# Reshaping an antibody against an ArsR/SmtB transcription factor

The target is an ArsR/SmtB family transcription factor from Lactobacillales: MSQDNKLIDDDRLLQKVQKIFHILSNETRLRIILSLDEQEMNVRQLEEAVGLSQSAISHQLAILRECDLVNSEKIGKTRVYRLSDDHVRGMIDTLVIHSQEQDQQE

The starting antibody Fv, numbered sequentially along each chain: VH: QVQLKESGPGILQPSQTLSLTCSFSGFSPLSNVLGRSWIRQPSGKGLEWLAHINPIDLKYYNPSLKSRLKISKDTSNNQVFLKITSVDTADTATYYCVQSKVSYWGQGTSVTVSS VL: DIVLTQSPGSLAVSLGQRATISCRASESLRTDSLDNLHWYQQKPGQPPKLLIYRASTRISGIPDRFSGSGSRTDFTLTINPVEADDVATYYCQQDYNRLETFGAGTKLEIK

A model of the two together, with the target as the first chain:
Amino acid sequence: MSQDNKLIDDDRLLQKVQKIFHILSNETRLRIILSLDEQEMNVRQLEEAVGLSQSAISHQLAILRECDLVNSEKIGKTRVYRLSDDHVRGMIDTLVIHSQEQDQQE
Amino acid sequence: QVQLKESGPGILQPSQTLSLTCSFSGFSPLSNVLGRSWIRQPSGKGLEWLAHINPIDLKYYNPSLKSRLKISKDTSNNQVFLKITSVDTADTATYYCVQSKVSYWGQGTSVTVSS
Amino acid sequence: DIVLTQSPGSLAVSLGQRATISCRASESLRTDSLDNLHWYQQKPGQPPKLLIYRASTRISGIPDRFSGSGSRTDFTLTINPVEADDVATYYCQQDYNRLETFGAGTKLEIK
Repeated sequence: MSQDNKLIDDDRLLQKVQKIFHILSNETRLRIILSLDEQEMNVRQLEEAVGLSQSAISHQLAILRECDLVNSEKIGKTRVYRLSDDHVRGMIDTLVIHSQEQDQQE
Repeated sequence: QVQLKESGPGILQPSQTLSLTCSFSGFSPLSNVLGRSWIRQPSGKGLEWLAHINPIDLKYYNPSLKSRLKISKDTSNNQVFLKITSVDTADTATYYCVQSKVSYWGQGTSVTVSS
Repeated sequence: DIVLTQSPGSLAVSLGQRATISCRASESLRTDSLDNLHWYQQKPGQPPKLLIYRASTRISGIPDRFSGSGSRTDFTLTINPVEADDVATYYCQQDYNRLETFGAGTKLEIK
């Protein structure tokens, strides 16, 4: 009863976390995320930053939006994408900073 | 490992144009999605942010210096450039290249504008 | 432009004591849940080194004796206890908007 519900909730949380890591392990999606961490962008700007076609970028944005890693807003006649919230931005920034390796003293 | 190296003229005279180059390596897959900044520091003084350029060629400048600054990049050669026109002795400083959102700074290049 | 005012300009502290450095912003640096203020340490002849990210997050390898606190406009860097290796100049920096600024710096000395 209570134990079964806790196990189901634990499994669901673990699967959600695993899915986020799986989504972010793809180089194209990671490049999109890092670009949006730098600033919000429309699809054309993401094409320029990532170096892929509009259709490829739009497909990856759909995947990222479904997982609530990015969201979008229509501003005038263009759709602008951004990281969903400060939790996502904080996670990405921490990973980038943690991953930095400086070898300034050879 | 990420490496950032600044280069410049060392010494120049007032009214000349200062040209700086930042070369970077060791982070090639992400070099096209991270921005770069120039920051300077006169000897014994504080840090002053000068300019930033992002991967989509959007450029941001310190407002007090904007009319004299030009930042640009060469993505294929992993280089970022800064030009400062009409230099004077107040532009004497160490100039740093910095990778956006990370703690990595180059070692800096010393520039002296001799009067 | 967002002005960052650090105080004091210089500070002399005995070994083993607490050092407190203040940074005040001319406007709030907070987005949703994050304060966009960072602390750097600079030793003579070296480039600045990031100590604290977003007000209170220590960078990997930074000792626990360094801590950051505050939010919105008022921020503090605390070094406790101060050790000889901490002699340096400390800067706060904001990246809340595209026009980054630094505080004027606080020079820490051992008395």

All structures and outcomes here are computed rather than measured, with each sequence change judged from a prediction of the complex.

## 1. Heavy 56 and light 32

Q: What happens with heavy isoleucine 56 to tyrosine and light aspartate 32 to tyrosine?

A: Predicted affinity falls sharply, and the starting sequence remains the working design. Heavy Ile56, in CDR-H2, rests against target Met41, Gln45, Glu48 and Ala49, while light Asp32, in CDR-L1, makes a backbone hydrogen bond to target Asp86. The mutant cannot be placed reliably on the target. Either aromatic ring may be too bulky for its site.

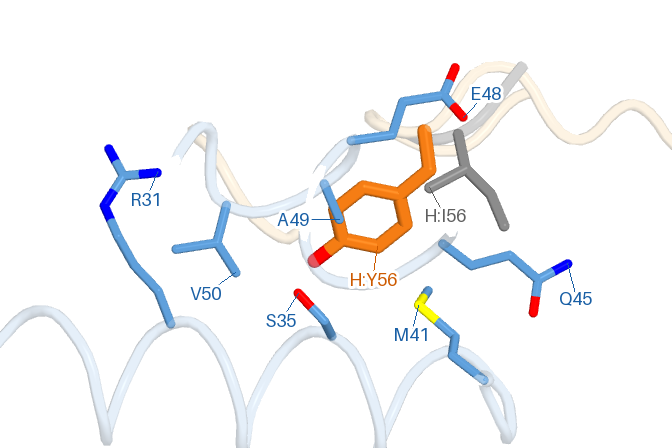
Heavy isoleucine 56 to tyrosine, overlaid on the earlier pose near target Met41, Gln45, Glu48 and Ala49, with the old side chain gray, the new one orange and target residues blue. Each close-up shows one of several predicted models, with close polar atoms joined by dashes; the text goes by what most predictions agree on, which may be fewer bonds.

## 2. Light 33

Q: How does light serine 33 to isoleucine fare?

A: Predicted affinity rises, and this mutant becomes the working design. Ser33, in CDR-L1, offers only a backbone hydrogen bond to target Asp86. Isoleucine keeps that bond and also lies against target Asp86 and His87. The added packing probably explains the gain, since even polar residues have surfaces that a hydrophobic side chain can cover.

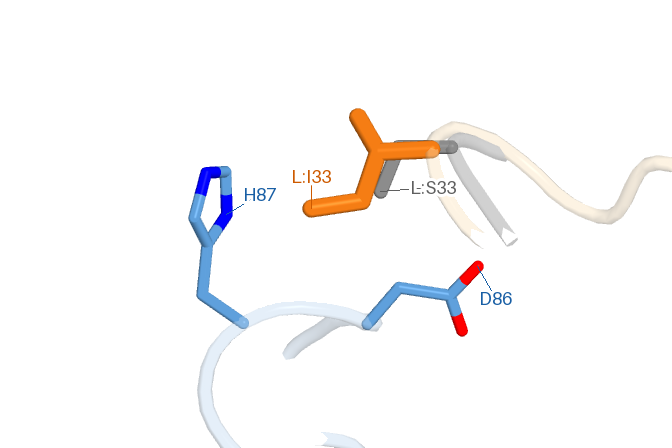
Light serine 33 to isoleucine, beside target Asp86 and His87.

## 3. Heavy 56 and 101, light 31

Q: What about heavy isoleucine 56 to leucine, heavy lysine 101 to arginine and light threonine 31 to tryptophan?

A: The mutant scores far below the working design and is dropped. Heavy Ile56 touches target Met41, Gln45 and Ala49, heavy Lys101 in CDR-H3 forms salt bridges with target Asp37 and Asp93, and light Thr31 hydrogen bonds to target Asp86. No dependable pose emerges after the replacements. Tryptophan is the biggest chemical departure, but any of the three could be responsible.

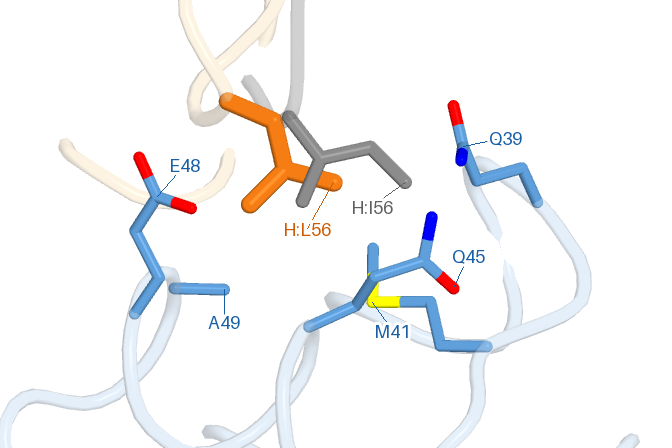
Heavy isoleucine 56 to leucine, with target Gln39, Met41, Gln45, Glu48 and Ala49.

## 4. Light 33

Q: What does light isoleucine 33 to glycine do?

A: It is predicted to destabilize the complex severely, so isoleucine stays. The mutant's placement is too uncertain to read contacts from. Glycine has no side chain to cover target Asp86 and His87, and its flexibility may also loosen the backbone that bonds to Asp86.

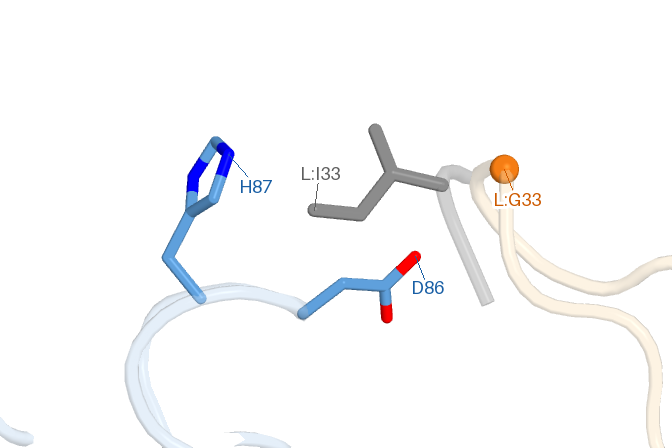
Light isoleucine 33 to glycine, near target Asp86 and His87.

## 5. Heavy 29 and light 32

Q: How do heavy proline 29 to serine and light aspartate 32 to glutamate perform together?

A: Predicted affinity is higher, and both join the working design. Heavy Pro29, in CDR-H1, has no consistent contact, whereas serine grazes target Glu27 and Arg31. Light Asp32 lies against target Asp86. The longer glutamate also reaches target Asp85 and forms hydrogen bonds with Asp86 involving both backbones. These may outweigh the repulsion between neighboring acids, though the credit cannot be divided between the replacements.

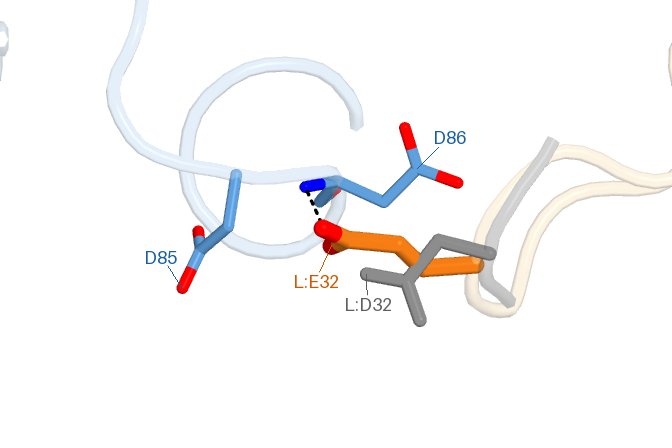
Light aspartate 32 to glutamate, next to target Asp85 and Asp86.

## 6. Light 33 and 34

Q: What follows from light isoleucine 33 to threonine with light leucine 34 to valine?

A: The pair is computed to be strongly unfavorable and is set aside. Threonine hydrogen bonds to target His87, and valine still touches target Asp86. However, light residues 32, 33 and 34 all lose their backbone hydrogen bonds to Asp86. That suggests the loop has shifted, giving up more than the new bond returns.

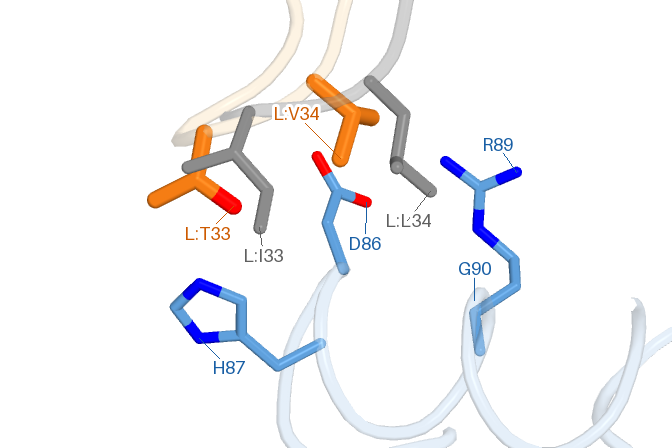
Light isoleucine 33 to threonine and leucine 34 to valine, with target Asp86, His87, Arg89 and Gly90.

## 7. Light 32, 53 and 54

Q: Within the light chain, what is the effect of glutamate 32 to tyrosine, tyrosine 53 to leucine and arginine 54 to glutamate?

A: Predicted affinity falls steeply, and none is kept. Light Glu32 engages target Asp85 and Asp86, framework Tyr53 covers target Asp93 and Ile97, and Arg54 in CDR-L2 forms a salt bridge with that same Asp93. The mutant has no trustworthy pose. Reversing the charge opposite Asp93 is a plausible cause, but tyrosine at light 32 also features in mutant 1.

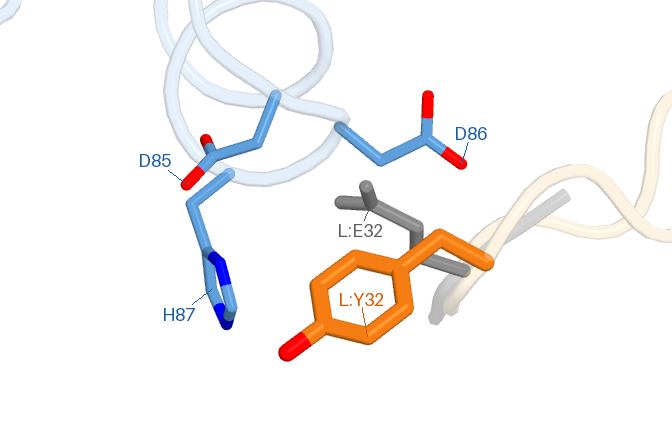
Light glutamate 32 to tyrosine, near target Asp85, Asp86 and His87.

## 8. Heavy 55

Q: Where does heavy proline 55 to valine lead?

A: Predicted affinity is essentially unchanged, and the working design keeps proline. This CDR-H2 residue has no persistent contact here, while valine meets target Ala49. Such a small hydrophobic contact apparently adds little by itself.

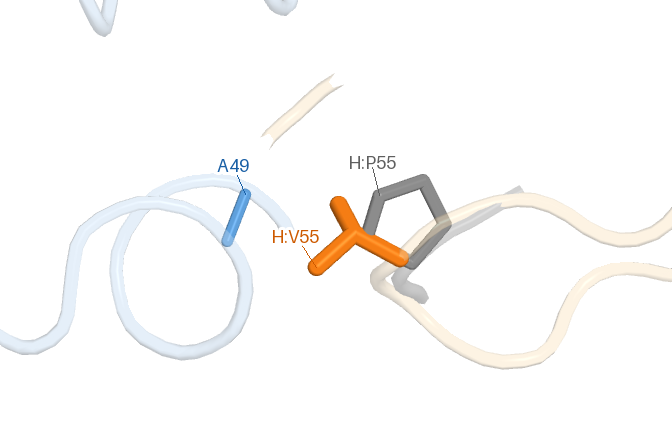
Heavy proline 55 to valine, beside target Ala49.

## 9. Heavy 31

Q: What comes of heavy serine 31 to isoleucine?

A: The replacement is predicted to stabilize the complex and is carried forward. Ser31, in CDR-H1, makes no regular contact, and isoleucine only brushes target Leu34 and Val96. Nearby, heavy Leu34 now packs against target Leu34. The benefit may therefore be partly indirect, with isoleucine helping to seat the loop on this hydrophobic patch.

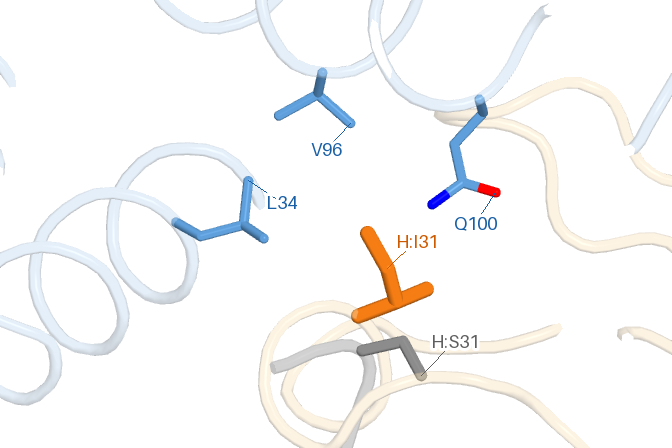
Heavy serine 31 to isoleucine, with target Leu34, Val96 and Gln100.

## 10. Heavy 55 and light 36

Q: How does heavy proline 55 to leucine combine with light asparagine 36 to leucine?

A: This mutant scores below the working design and is not kept. Heavy Pro55 skims target Glu48, and leucine adds only a faint contact with target Ala49. Light Asn36, in CDR-L1, hydrogen bonds to target Arg89, which a leucine side chain cannot do. CDR-H1 also loses packing against target Leu30, Arg31 and Leu34. Either loss could contribute.

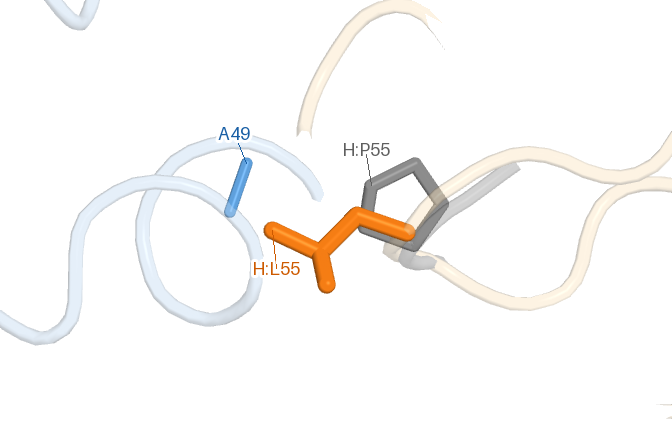
Heavy proline 55 to leucine, near target Ala49.

## 11. Heavy 102

Q: What changes with heavy valine 102 to leucine?

A: Predicted affinity is lower, so valine remains. Val102, in CDR-H3, rests on target Gln100. Leucine keeps that contact and reaches target Val96, but heavy Leu34 loses its contact with target Leu34. The larger side chain may gain its reach at the expense of CDR-H1's fit.

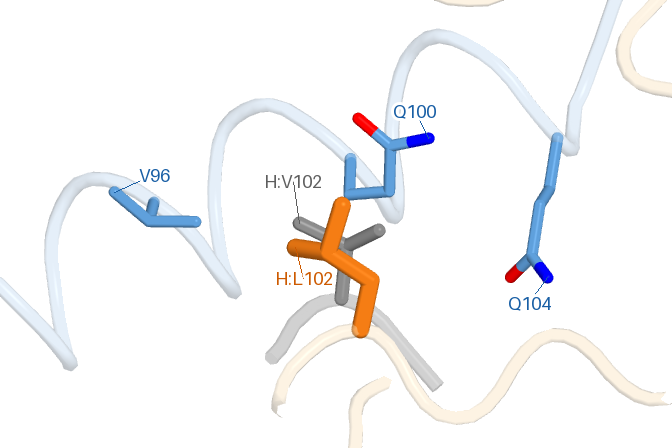
Heavy valine 102 to leucine, with target Val96, Gln100 and Gln104.

## 12. Heavy 34

Q: What is the result of heavy leucine 34 to valine?

A: The mutant scores well below the working design, which retains leucine. Heavy Leu34 fits against target Leu34 and Glu38, while valine manages only a slight touch on Glu38. Heavy Leu30 also comes away from target Leu30 and Arg31. Valine is probably too short to fill this site and support the surrounding loop.

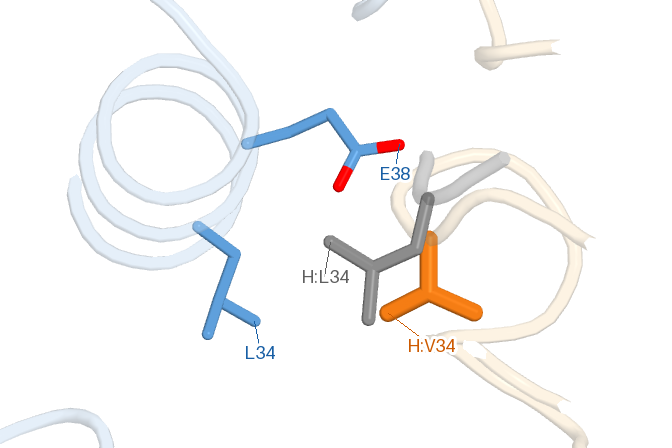
Heavy leucine 34 to valine, beside target Leu34 and Glu38.

## 13. Heavy 34 and light 98

Q: And heavy leucine 34 to phenylalanine with light arginine 98 to glycine?

A: Predicted affinity falls a long way, and both are discarded. Phenylalanine contacts target Val96 instead of target Leu34 and Glu38, and heavy Leu30 again loses its packing. Glycine removes the hydrogen bond from light Arg98, in CDR-L3, to the backbone of target Glu38. The ring may fit poorly, but its effect cannot be separated from that of losing the arginine.

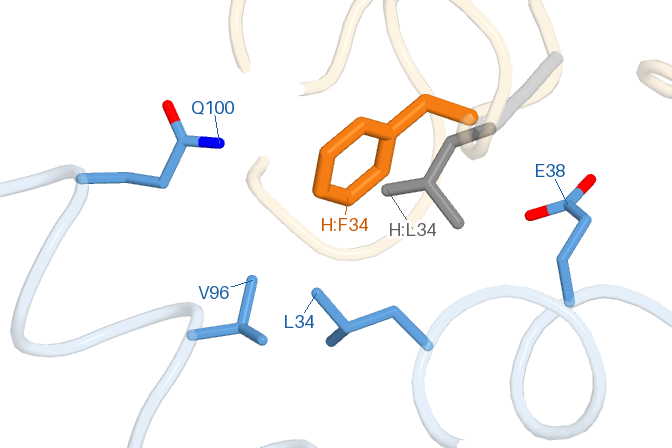
Heavy leucine 34 to phenylalanine, with target Leu34, Glu38, Val96 and Gln100.

## 14. Heavy 35

Q: How does the complex respond to heavy glycine 35 to arginine?

A: The replacement is computed to be unfavorable, and glycine stays. Gly35, in CDR-H1, bonds to target Glu38 through its backbone. Arginine preserves that bond and adds packing and a salt bridge, but heavy His52 and Asn54 lose their own contacts with Glu38. The new side chain seems to displace existing partners.

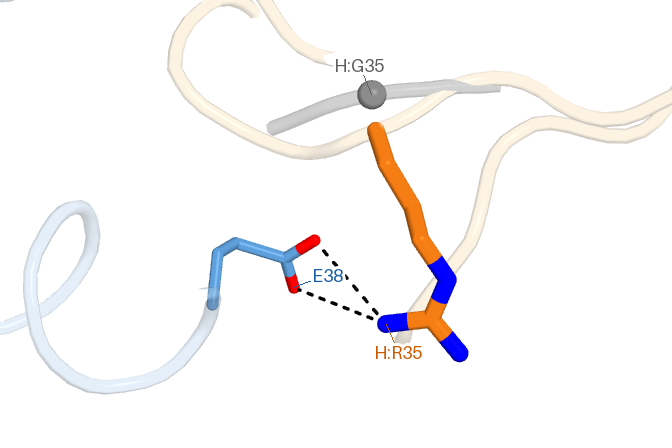
Heavy glycine 35 to arginine, next to target Glu38.

## 15. Heavy 55 and 58, light 59

Q: What do heavy proline 55 to valine, heavy leucine 58 to threonine and light isoleucine 59 to arginine do together?

A: Predicted affinity rises, and all three enter the working design. Where proline only skims target Glu48, heavy Val55 nestles against target Ser35, Glu38 and Ala49 and makes a backbone hydrogen bond to Glu38. Heavy Thr58 turns a packing contact with target Gln39 into a hydrogen bond. In CDR-L2, light Arg59 trades a glancing contact with target Ile97 for a salt bridge to target Glu101. Valine alone is neutral in mutant 8, so the gain probably involves the other replacements or the combination.

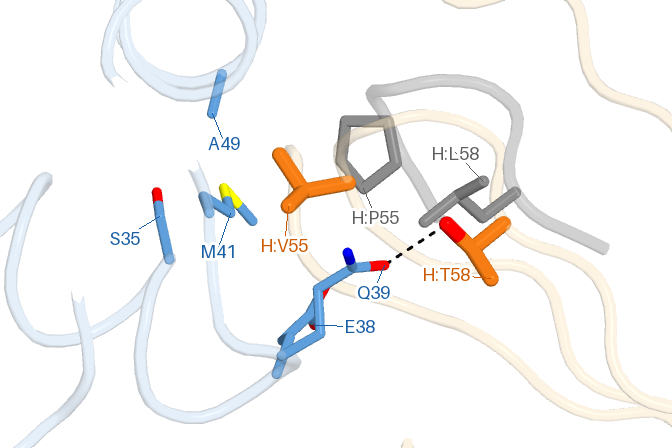
Heavy proline 55 to valine and leucine 58 to threonine, with target Ser35, Glu38, Gln39, Met41 and Ala49.

## 16. Heavy 29 and 101, light 59

Q: What about heavy serine 29 to glutamate, heavy lysine 101 to histidine and light arginine 59 to leucine?

A: The trio is predicted to destabilize the complex greatly and is dropped. Heavy Glu29 exchanges serine's hydrogen bonds to target Arg31 for a salt bridge, but sits near the similarly charged target Glu27. Heavy His101 touches target Glu38 and gives up lysine's salt bridges to target Asp37 and Asp93. Light Leu59 contacts target Ile97 and loses the bridge to target Glu101. Poorer charge pairing is a likely explanation, though no single replacement can be blamed.

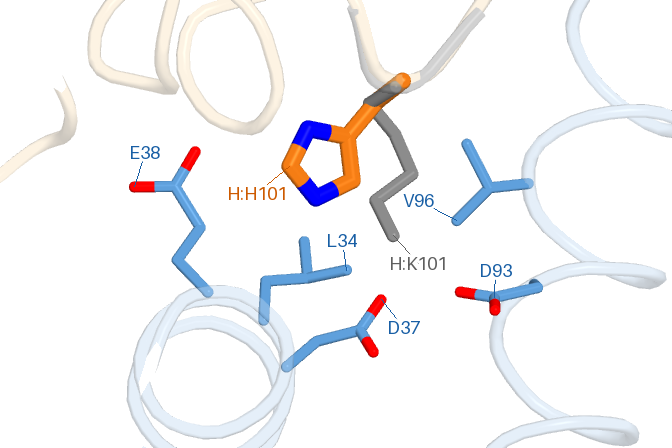
Heavy lysine 101 to histidine, with target Leu34, Asp37, Glu38, Asp93 and Val96.

## What this target wants

Mutant 15 is the best design overall, with a confidently modelled interface and a predicted affinity far above the starting antibody's. It carries heavy Ser29, Ile31, Val55 and Thr58, and light Glu32, Ile33 and Arg59.

Its sequence: VH: QVQLKESGPGILQPSQTLSLTCSFSGFSSLINVLGRSWIRQPSGKGLEWLAHINVIDTKYYNPSLKSRLKISKDTSNNQVFLKITSVDTADTATYYCVQSKVSYWGQGTSVTVSS VL: DIVLTQSPGSLAVSLGQRATISCRASESLRTEILDNLHWYQQKPGQPPKLLIYRASTRRSGIPDRFSGSGSRTDFTLTINPVEADDVATYYCQQDYNRLETFGAGTKLEIK

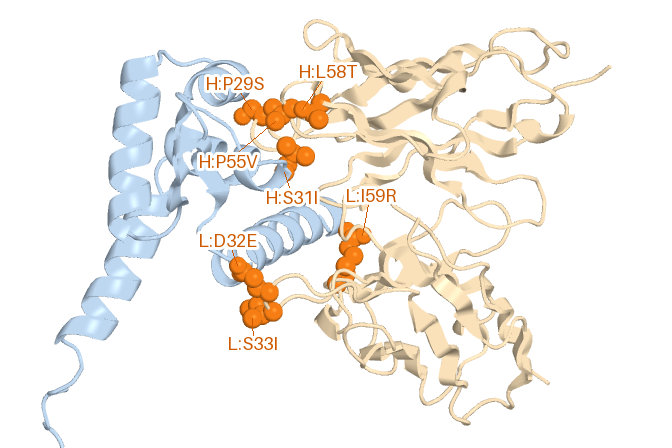
The whole final complex, with the target pale blue, the binder pale orange and side chains that differ from the start as orange spheres.

The predictions favor aliphatic side chains of the right size: isoleucine at heavy 31 and leucine at heavy 34 near target Leu34, valine at heavy 102, and isoleucine at light 33 against target Asp86 and His87. Each is supported by a single replacement. Heavy Leu30, Val55 and Ile56 supply further packing.

They also favor keeping the backbone hydrogen bonds from light 32 to 34 to target Asp86, and from heavy Gly35 and Val55 to target Glu38. With less direct evidence, they favor positive charges at heavy 101, facing target Asp37 and Asp93, and at light 59, facing target Glu101. Hydrogen-bonding side chains appear to suit heavy 29 and 58 and light 31, 36 and 98.

The predictions argue against glycine at light 33, shortening heavy 34, and enlarging heavy 35 or 102. Aromatic replacements at heavy 34 or 56 and light 31 or 32 also call for caution, although these appear only in combinations. On this target, a new contact tends to be favorable only when the surrounding network survives.